Designing a minibinder against a Triticinae guanylate-binding protein/atlastin C-terminal domain

A phenylalanine stood near the start of one target helix, at the end of a long binding site lined with nonpolar residues and bordered by charged ones. The target was a guanylate-binding protein/atlastin C-terminal domain-containing protein from Triticinae, possibly a single domain of it, and the binder was a 94-residue minibinder. All structures and outcomes here came from computer prediction, and none from experiment.

Target sequence: QAHQEMQTQSCLKLAEEAEKERKEMAERISGRAEEMKASYKKFLTEVQSSSSRASKVTFPEMAKSVARAIDGLRSRYNIPATPA

Starting binder: SDDDFEKVLEELEKKYGGLDENDPGGEKLFKEAKKKLLEIAKNAKSREELIRKVAKAIAEHLEKLEKLYKRQAEIRKLPPEERKKAEEEERRRN

Folding the sequences together gives this model.
């Protein structure tokens, strides 16, 4: 009876620890996606709101910004990454 | 180099190439965005106008894409019966 109670408590502790690790990983992943999304939105806002900034933007730079934004959205919502 | 508009289109196609049959909503949004971008390129009268309109079109596209991905994520959380119904409704929307 004491062995059953120890086994039950050990299983519950392991399950609790596993759930904690899962939540911490999900939060870490979500934080990176939010950073990429915020950076992209700031970049686009600056391009849209300023003629001086728009005249200095290059299409290769815009392409990189778009790619990062799409990767951020896919990471945030667990969408598979585009193959290389 | 600075007039290399095709780089934007190439990057978009590269990012959507792997989402084919498993993300028809995303593929539809990409086709709409590509059509809009090509129309902008045909009608823009200056490099500045082109860049600003392309940036705006891309921003609108990314907002639509986020809404799509958010809906799909919510659907994945549903119980199986509700999920199947929601997936059929999503196909009708697309």
């Amino acid at each position: 009876q004491a062995h059953q109670e120890m086994q039950t408590q050990s299983c519950l502790k392991l399950a609790e620890e596993a759930e904690k690790e899962r939540k911490e990983m999900a939060e870490r992943i979500s934080g990176r996606a939010e950073e990429m999304k915020a950076s992209y939105k700031k970049f686009l806002t600056e391009v849209q709101s300023s003629s001086s900034r728009a005249s200095k933007v290059t299409f290769p730079e815009m392409a990189k910004s778009v790619a990062r934004a799409i990767d951020g959205l896919r990471s945030r919502y667990n969408i598979p990454a585009t193959p290389a | 180099s600075d007039d290399d508009f095709e780089k934007v289109l190439e990057e978009l196609e590269k990012k959507y190439g792997g989402l084919d049959e498993n993300d028809p909503g995303g593929e539809k949004l990409f086709k709409e965005a590509k059509k809009k971008l090509l129309e902008i390129a045909k009608n823009a009268k200056s490099r500045e106008e082109l860049i600003r309109k392309v940036a705006k079109a891309i921003a609108e596209h990314l907002e639509k894409l986020e809404k799509l991905y958010k809906r799909q994520a919510e659907i994945r959380k549903l119980p199986p019966e509700e999920r199947k119904k929601a997936e059929e409704e999503e196909r009708r929307r697309n």

The binder's first and third helices met the target, including that phenylalanine, F59. Each step changed the best design so far, called the reference, and was judged against it.

Step 1. E66F made a far poorer predicted binder. In the binder's third helix, E66 had formed a salt bridge with target K37, hydrogen-bonded to Y77 and rested against L73. Phenylalanine could supply neither polar interaction, which may explain why the variant could not be placed reliably on the target.

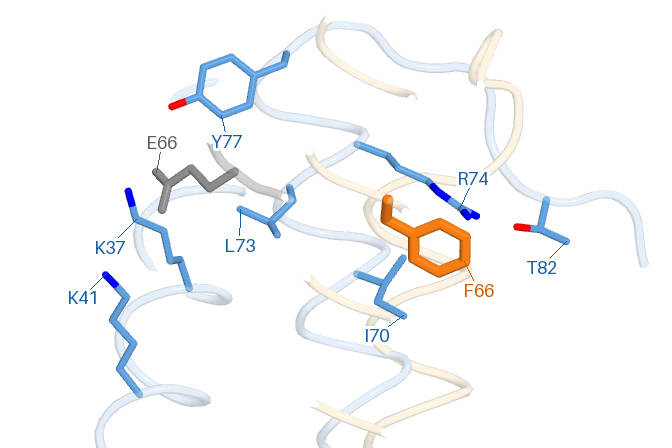
E66F laid onto the reference pose near target K37, L73 and Y77, with the old side chain gray, the new one orange and target residues blue. In every panel, a dashed line is a polar contact in that particular model; the description keeps to bonds found in a majority of the models.

Step 2. With K70I, the design became a much poorer predicted binder. Binder K70, a helical turn further along, had leaned against target Y77, and the variant's position was uncertain. Lysine's long, flexible chain may have lain along that ring better than a short, branched isoleucine could.

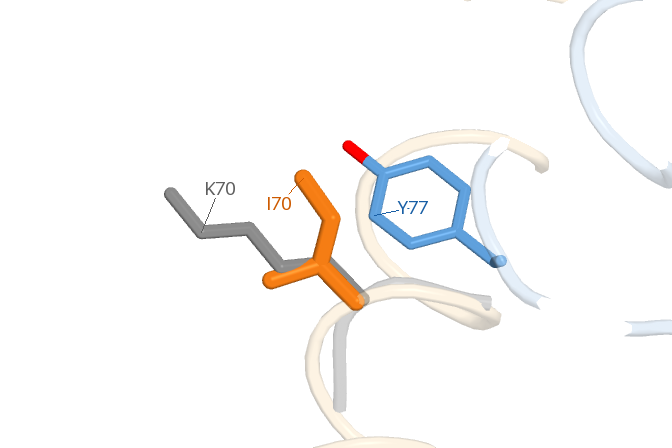
K70I laid onto the reference pose beside target Y77.

Step 3. D2N, D3G, Y16F and I58L together gave a far poorer predicted binder. In the first helix, D2 had grazed target F59, D3 had no lasting contact, and Y16 had touched target I70. Third-helix I58 had nestled against target Y40, M62 and V66. No dependable pose emerged, and no single change could be blamed.

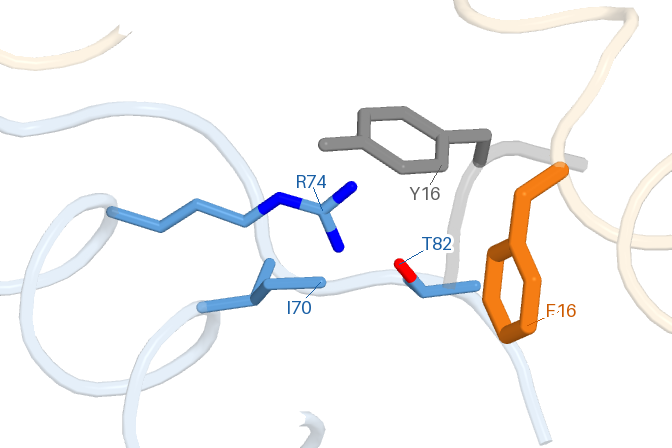
Y16F laid onto the reference pose near target I70, R74 and T82.

Step 4. The E48S variant was a much poorer predicted binder. Early in the third helix, E48 had touched target S51 and hydrogen-bonded to it. Serine can also form hydrogen bonds, but perhaps lacked the reach. The model found no convincing placement.

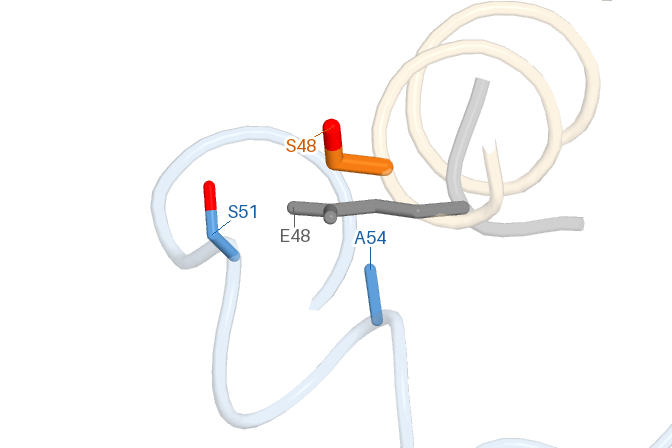
E48S laid onto the reference pose near target S51 and A54.

Step 5. F5A also yielded a far poorer predicted binder. First-helix F5 had sat against target F59, alongside binder V8, L50 and I51. Replacing its ring with a methyl group probably left that nonpolar cluster incomplete, and the binding position became uncertain.

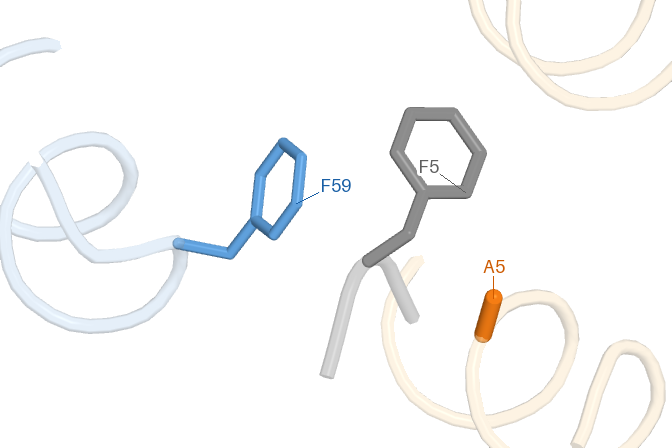
F5A laid onto the reference pose beside target F59.

Step 6. Combining F5P, L19F, I51V and R76Y produced a far poorer predicted binder, with no reliable pose. Binder F5 and I51 had both contacted target F59, and I51 had also reached A54 and V57. Binder R76 had hydrogen-bonded to the backbone of target Y77, while loop residue L19 had no steady partner. Smaller side chains around F59, or proline in a helix, were plausible causes that this step could not separate.

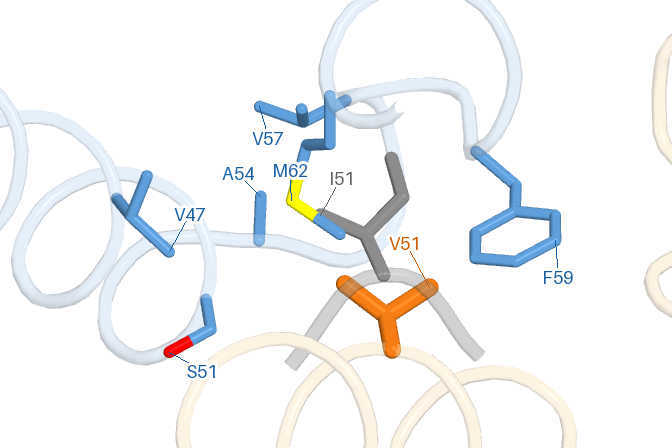
I51V among target A54, V57, F59 and M62.

Step 7. E66Q was a much poorer predicted binder and could not be positioned with confidence. Glutamine keeps roughly the size of glutamate and can still hydrogen-bond, but has no charge. This suggested that the salt bridge from binder E66 to target K37 mattered beyond simple fit.

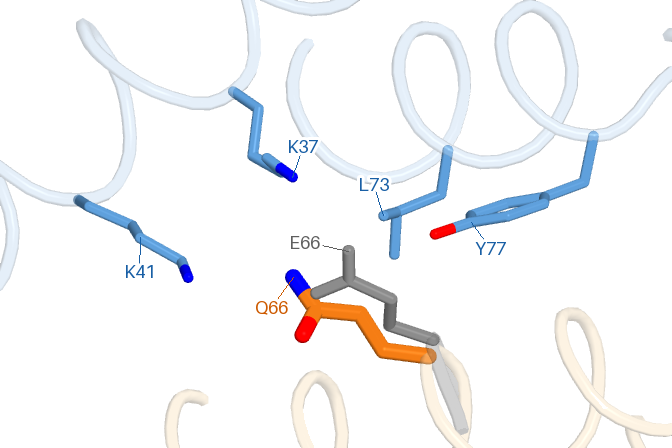
E66Q laid onto the reference pose near target K37, L73 and Y77.

Step 8. A far poorer predicted binder came from V8I, E66F, Y69V and A73L. Binder V8 had touched target F59, binder A73 had touched target Y77, and binder Y69 had spread across target L73, R74, Y77 and I79. The variant had no trustworthy pose. Since E66F had been damaging alone, little could be inferred about the other changes.

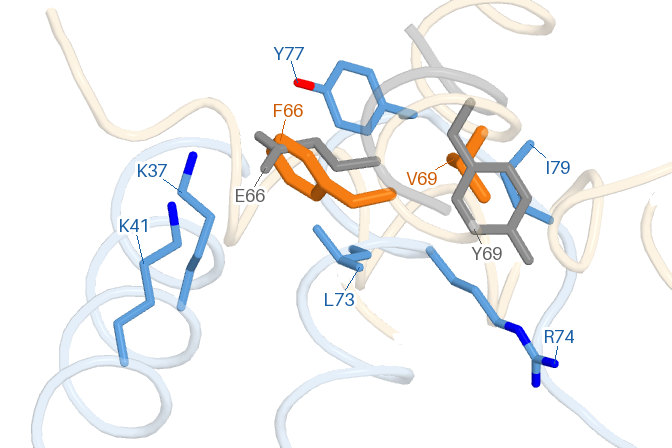
E66F and Y69V laid onto the reference pose near target K37, L73, Y77 and I79.

Step 9. K15V made a better predicted binder and became the reference. First-helix K15 had formed a salt bridge with target D71 and a backbone hydrogen bond to T82, whereas valine only brushed R74. Elsewhere, binder R52 gained hydrogen bonds to target V47 and Q48, and binder V54 reached F59. The contacts at position 15 did not explain the gain, which may have come from a shift in how the binder sat.

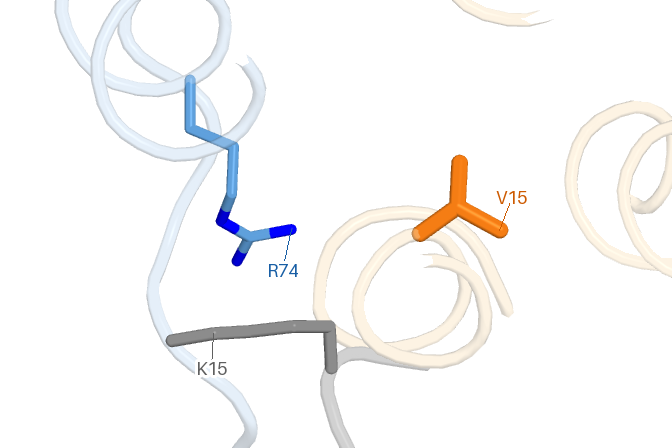
K15V near target R74, with the old binder laid onto the new pose.

Step 10. L50A left the design a much poorer predicted binder. Third-helix L50 had pressed against target F59, and with alanine the pose was unresolved. As in step 5, shortening a nonpolar neighbor of F59 seemed costly, although a looser binder core could also have contributed.

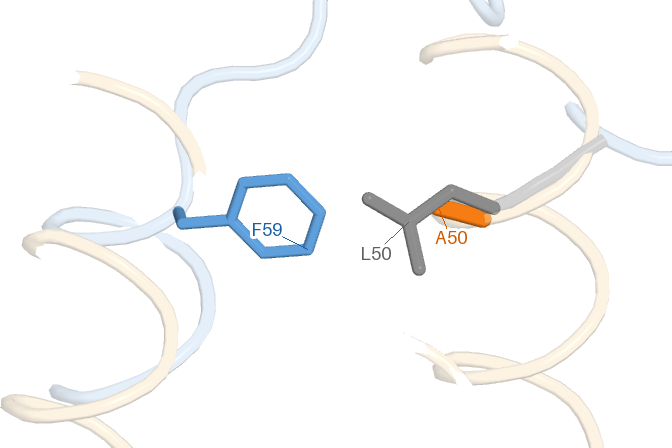
L50A beside target F59.

Step 11. Together, L12I, K14R, V54L and Y69I gave a far poorer predicted binder that lacked a dependable placement. Binder L12 had lightly touched target V66 and I70, K14 had no persistent contact, and V54 had met target F59 and M62. Losing the broad ring of binder Y69 beside target L73, R74, Y77 and I79 was one possible cause, but was not tested alone.

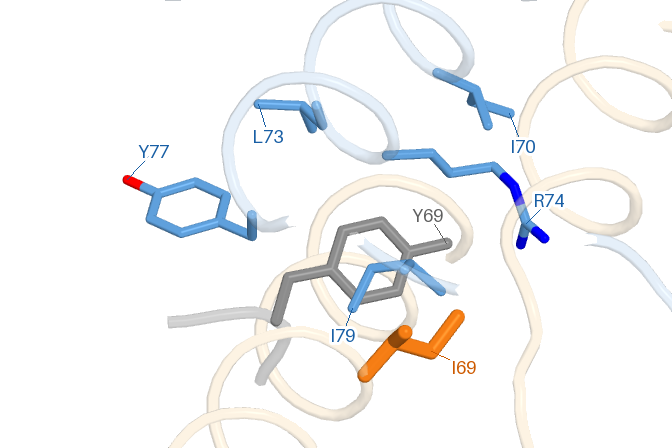
Y69I laid onto the reference pose near target L73, R74, Y77 and I79.

Step 12. V8T, L19N, R52I and I58L made a far better predicted binder, and all were carried into the new reference. Binder T8 kept contact with target F59 but not A63, and N19, like the leucine before it, had no steady partner. Binder I52 traded arginine's hydrogen bonds for nonpolar contact with target V47 and A54, while L58 kept Y40, M62 and V66 as neighbors.

Elsewhere, binder L12 settled against target V66 and A67, and binder D23 reached R74. Binder V54 lost contact with F59, and E66 with Y77. A closer nonpolar fit may have helped, but no one change could take the credit.

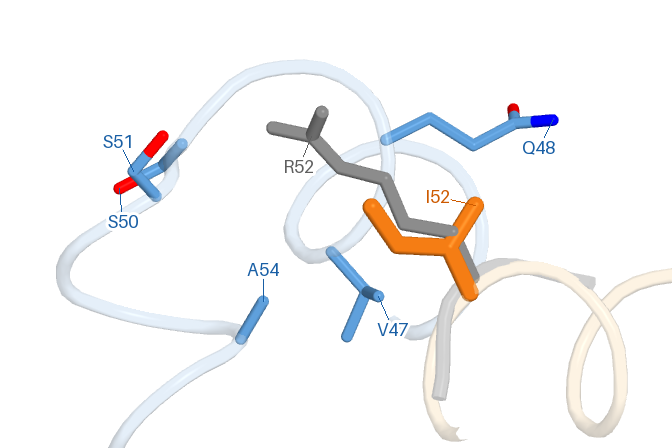
R52I near target V47, Q48 and A54.

Step 13. A55K resulted in a much poorer predicted binder. Midway along the third helix, A55 had touched target M62 and formed a backbone hydrogen bond to Y40. A long, charged lysine probably fitted badly in this close, largely nonpolar space, and no clear pose was found.

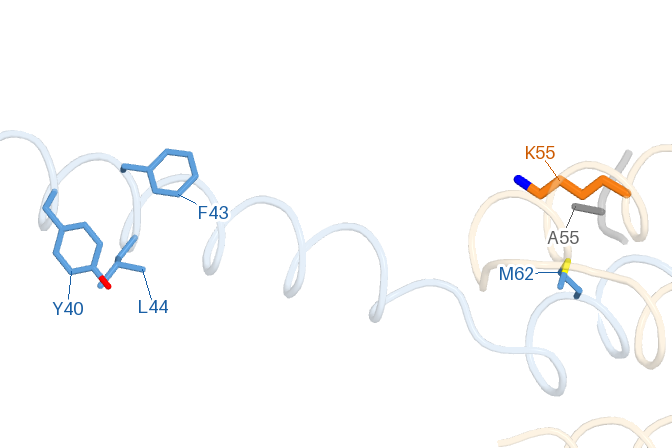
A55K among target Y40, F43, L44 and M62.

Step 14. The charge reversal E66K gave a far poorer predicted binder. Binder E66 had paired with target K37, despite lying near the negative E34. Lysine still touched target L73, but lost the salt bridge and sat near the positive target R76, a likely repulsion. Binder A55 and A59 also lost their contacts with target Y40, and new ones from binder V54 to F59 and A73 to Y77 did not compensate.

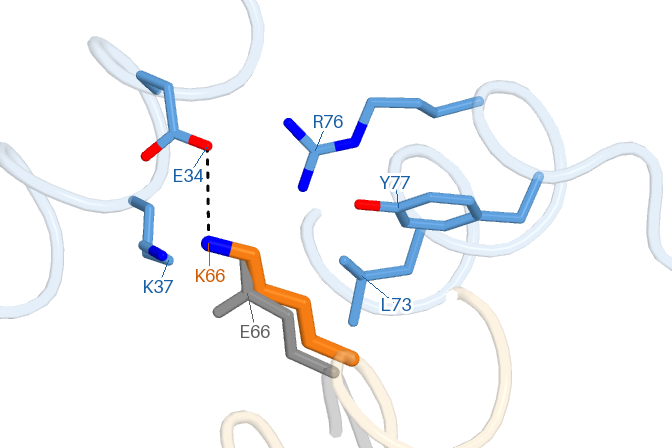
E66K near target E34, K37, L73 and R76.

Step 15. With V15K, E48A, K56A and Q72N, the design was a much poorer predicted binder, and its placement was unreliable. Binder V15 had by now come to rest on target I70, with a backbone hydrogen bond to T82, and E48 had hydrogen-bonded to S51. Binder K56 had only skimmed target L44 and Q48, as Q72 had I79. Steps 4 and 9 pointed toward positions 48 and 15, without settling the cause.

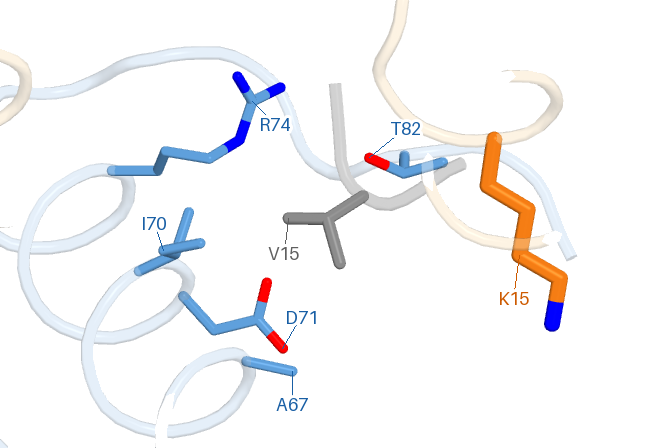
V15K laid onto the reference pose near target I70, D71 and T82.

Step 16. E66Y proved a far poorer predicted binder, again without a credible pose. Tyrosine offered a ring and a hydroxyl, but no negative charge for target K37. That missing charge was common to phenylalanine, glutamine, lysine and tyrosine at binder position 66, making it the simplest explanation for all of them.

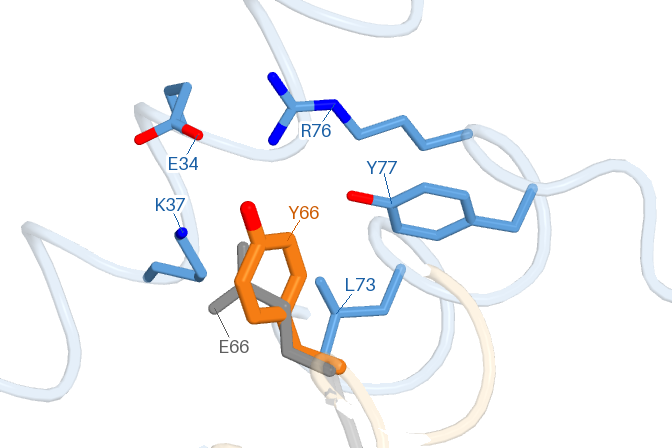
E66Y laid onto the reference pose near target K37, L73 and Y77.

Step 17. K56W made a much poorer predicted binder. Third-helix K56 had made only glancing contact with target L44 and Q48, and tryptophan lay more fully against both. Binder V54 also regained F59, and E66 regained Y77. These added contacts did not account for the large decline.

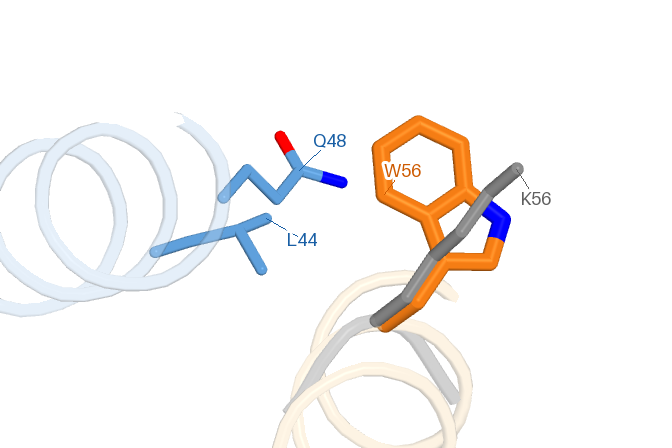
K56W beside target L44 and Q48.

The best design overall came from step 12 and carried V8T, K15V, L19N, R52I and I58L. It was a far better predicted binder than the start, with a confidently modelled interface.

Final binder: SDDDFEKTLEELEKVYGGNDENDPGGEKLFKEAKKKLLEIAKNAKSREELIIKVAKALAEHLEKLEKLYKRQAEIRKLPPEERKKAEEEERRRN

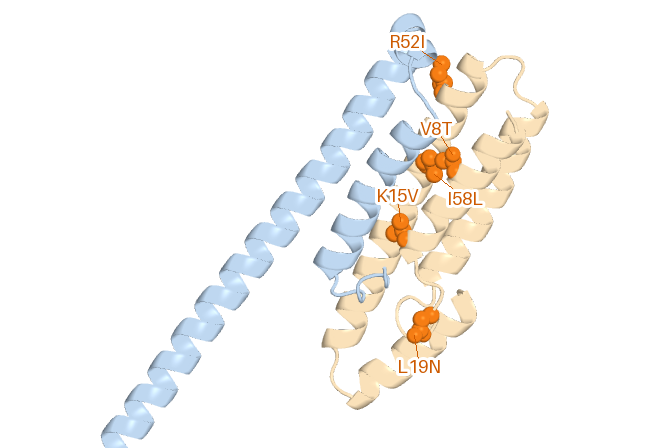
The final complex, with the target pale blue, the binder pale orange and side chains that differ from the start as orange spheres.

The predictions favored a nonpolar strip with specific polar partners along its edge. Target F59 wanted substantial nonpolar neighbors, particularly binder F5 and L50. Target Y40, M62 and V66 were covered by binder L58 and its neighbors, with a small alanine at binder position 55. At the far end, binder K70 lay along target Y77, and binder Y69 spanned the surrounding patch, although its role was never isolated.

The predictions also favored glutamate at binder position 66 for target K37, glutamate at 48 for target S51, and valine over lysine at 15. Binder T8, N19, I52 and L58 were supported only as a set. The changes to avoid were removing the negative charge at 66, trimming side chains to alanine around target F59, shortening E48, and placing lysine at 55, tryptophan at 56 or isoleucine at 70.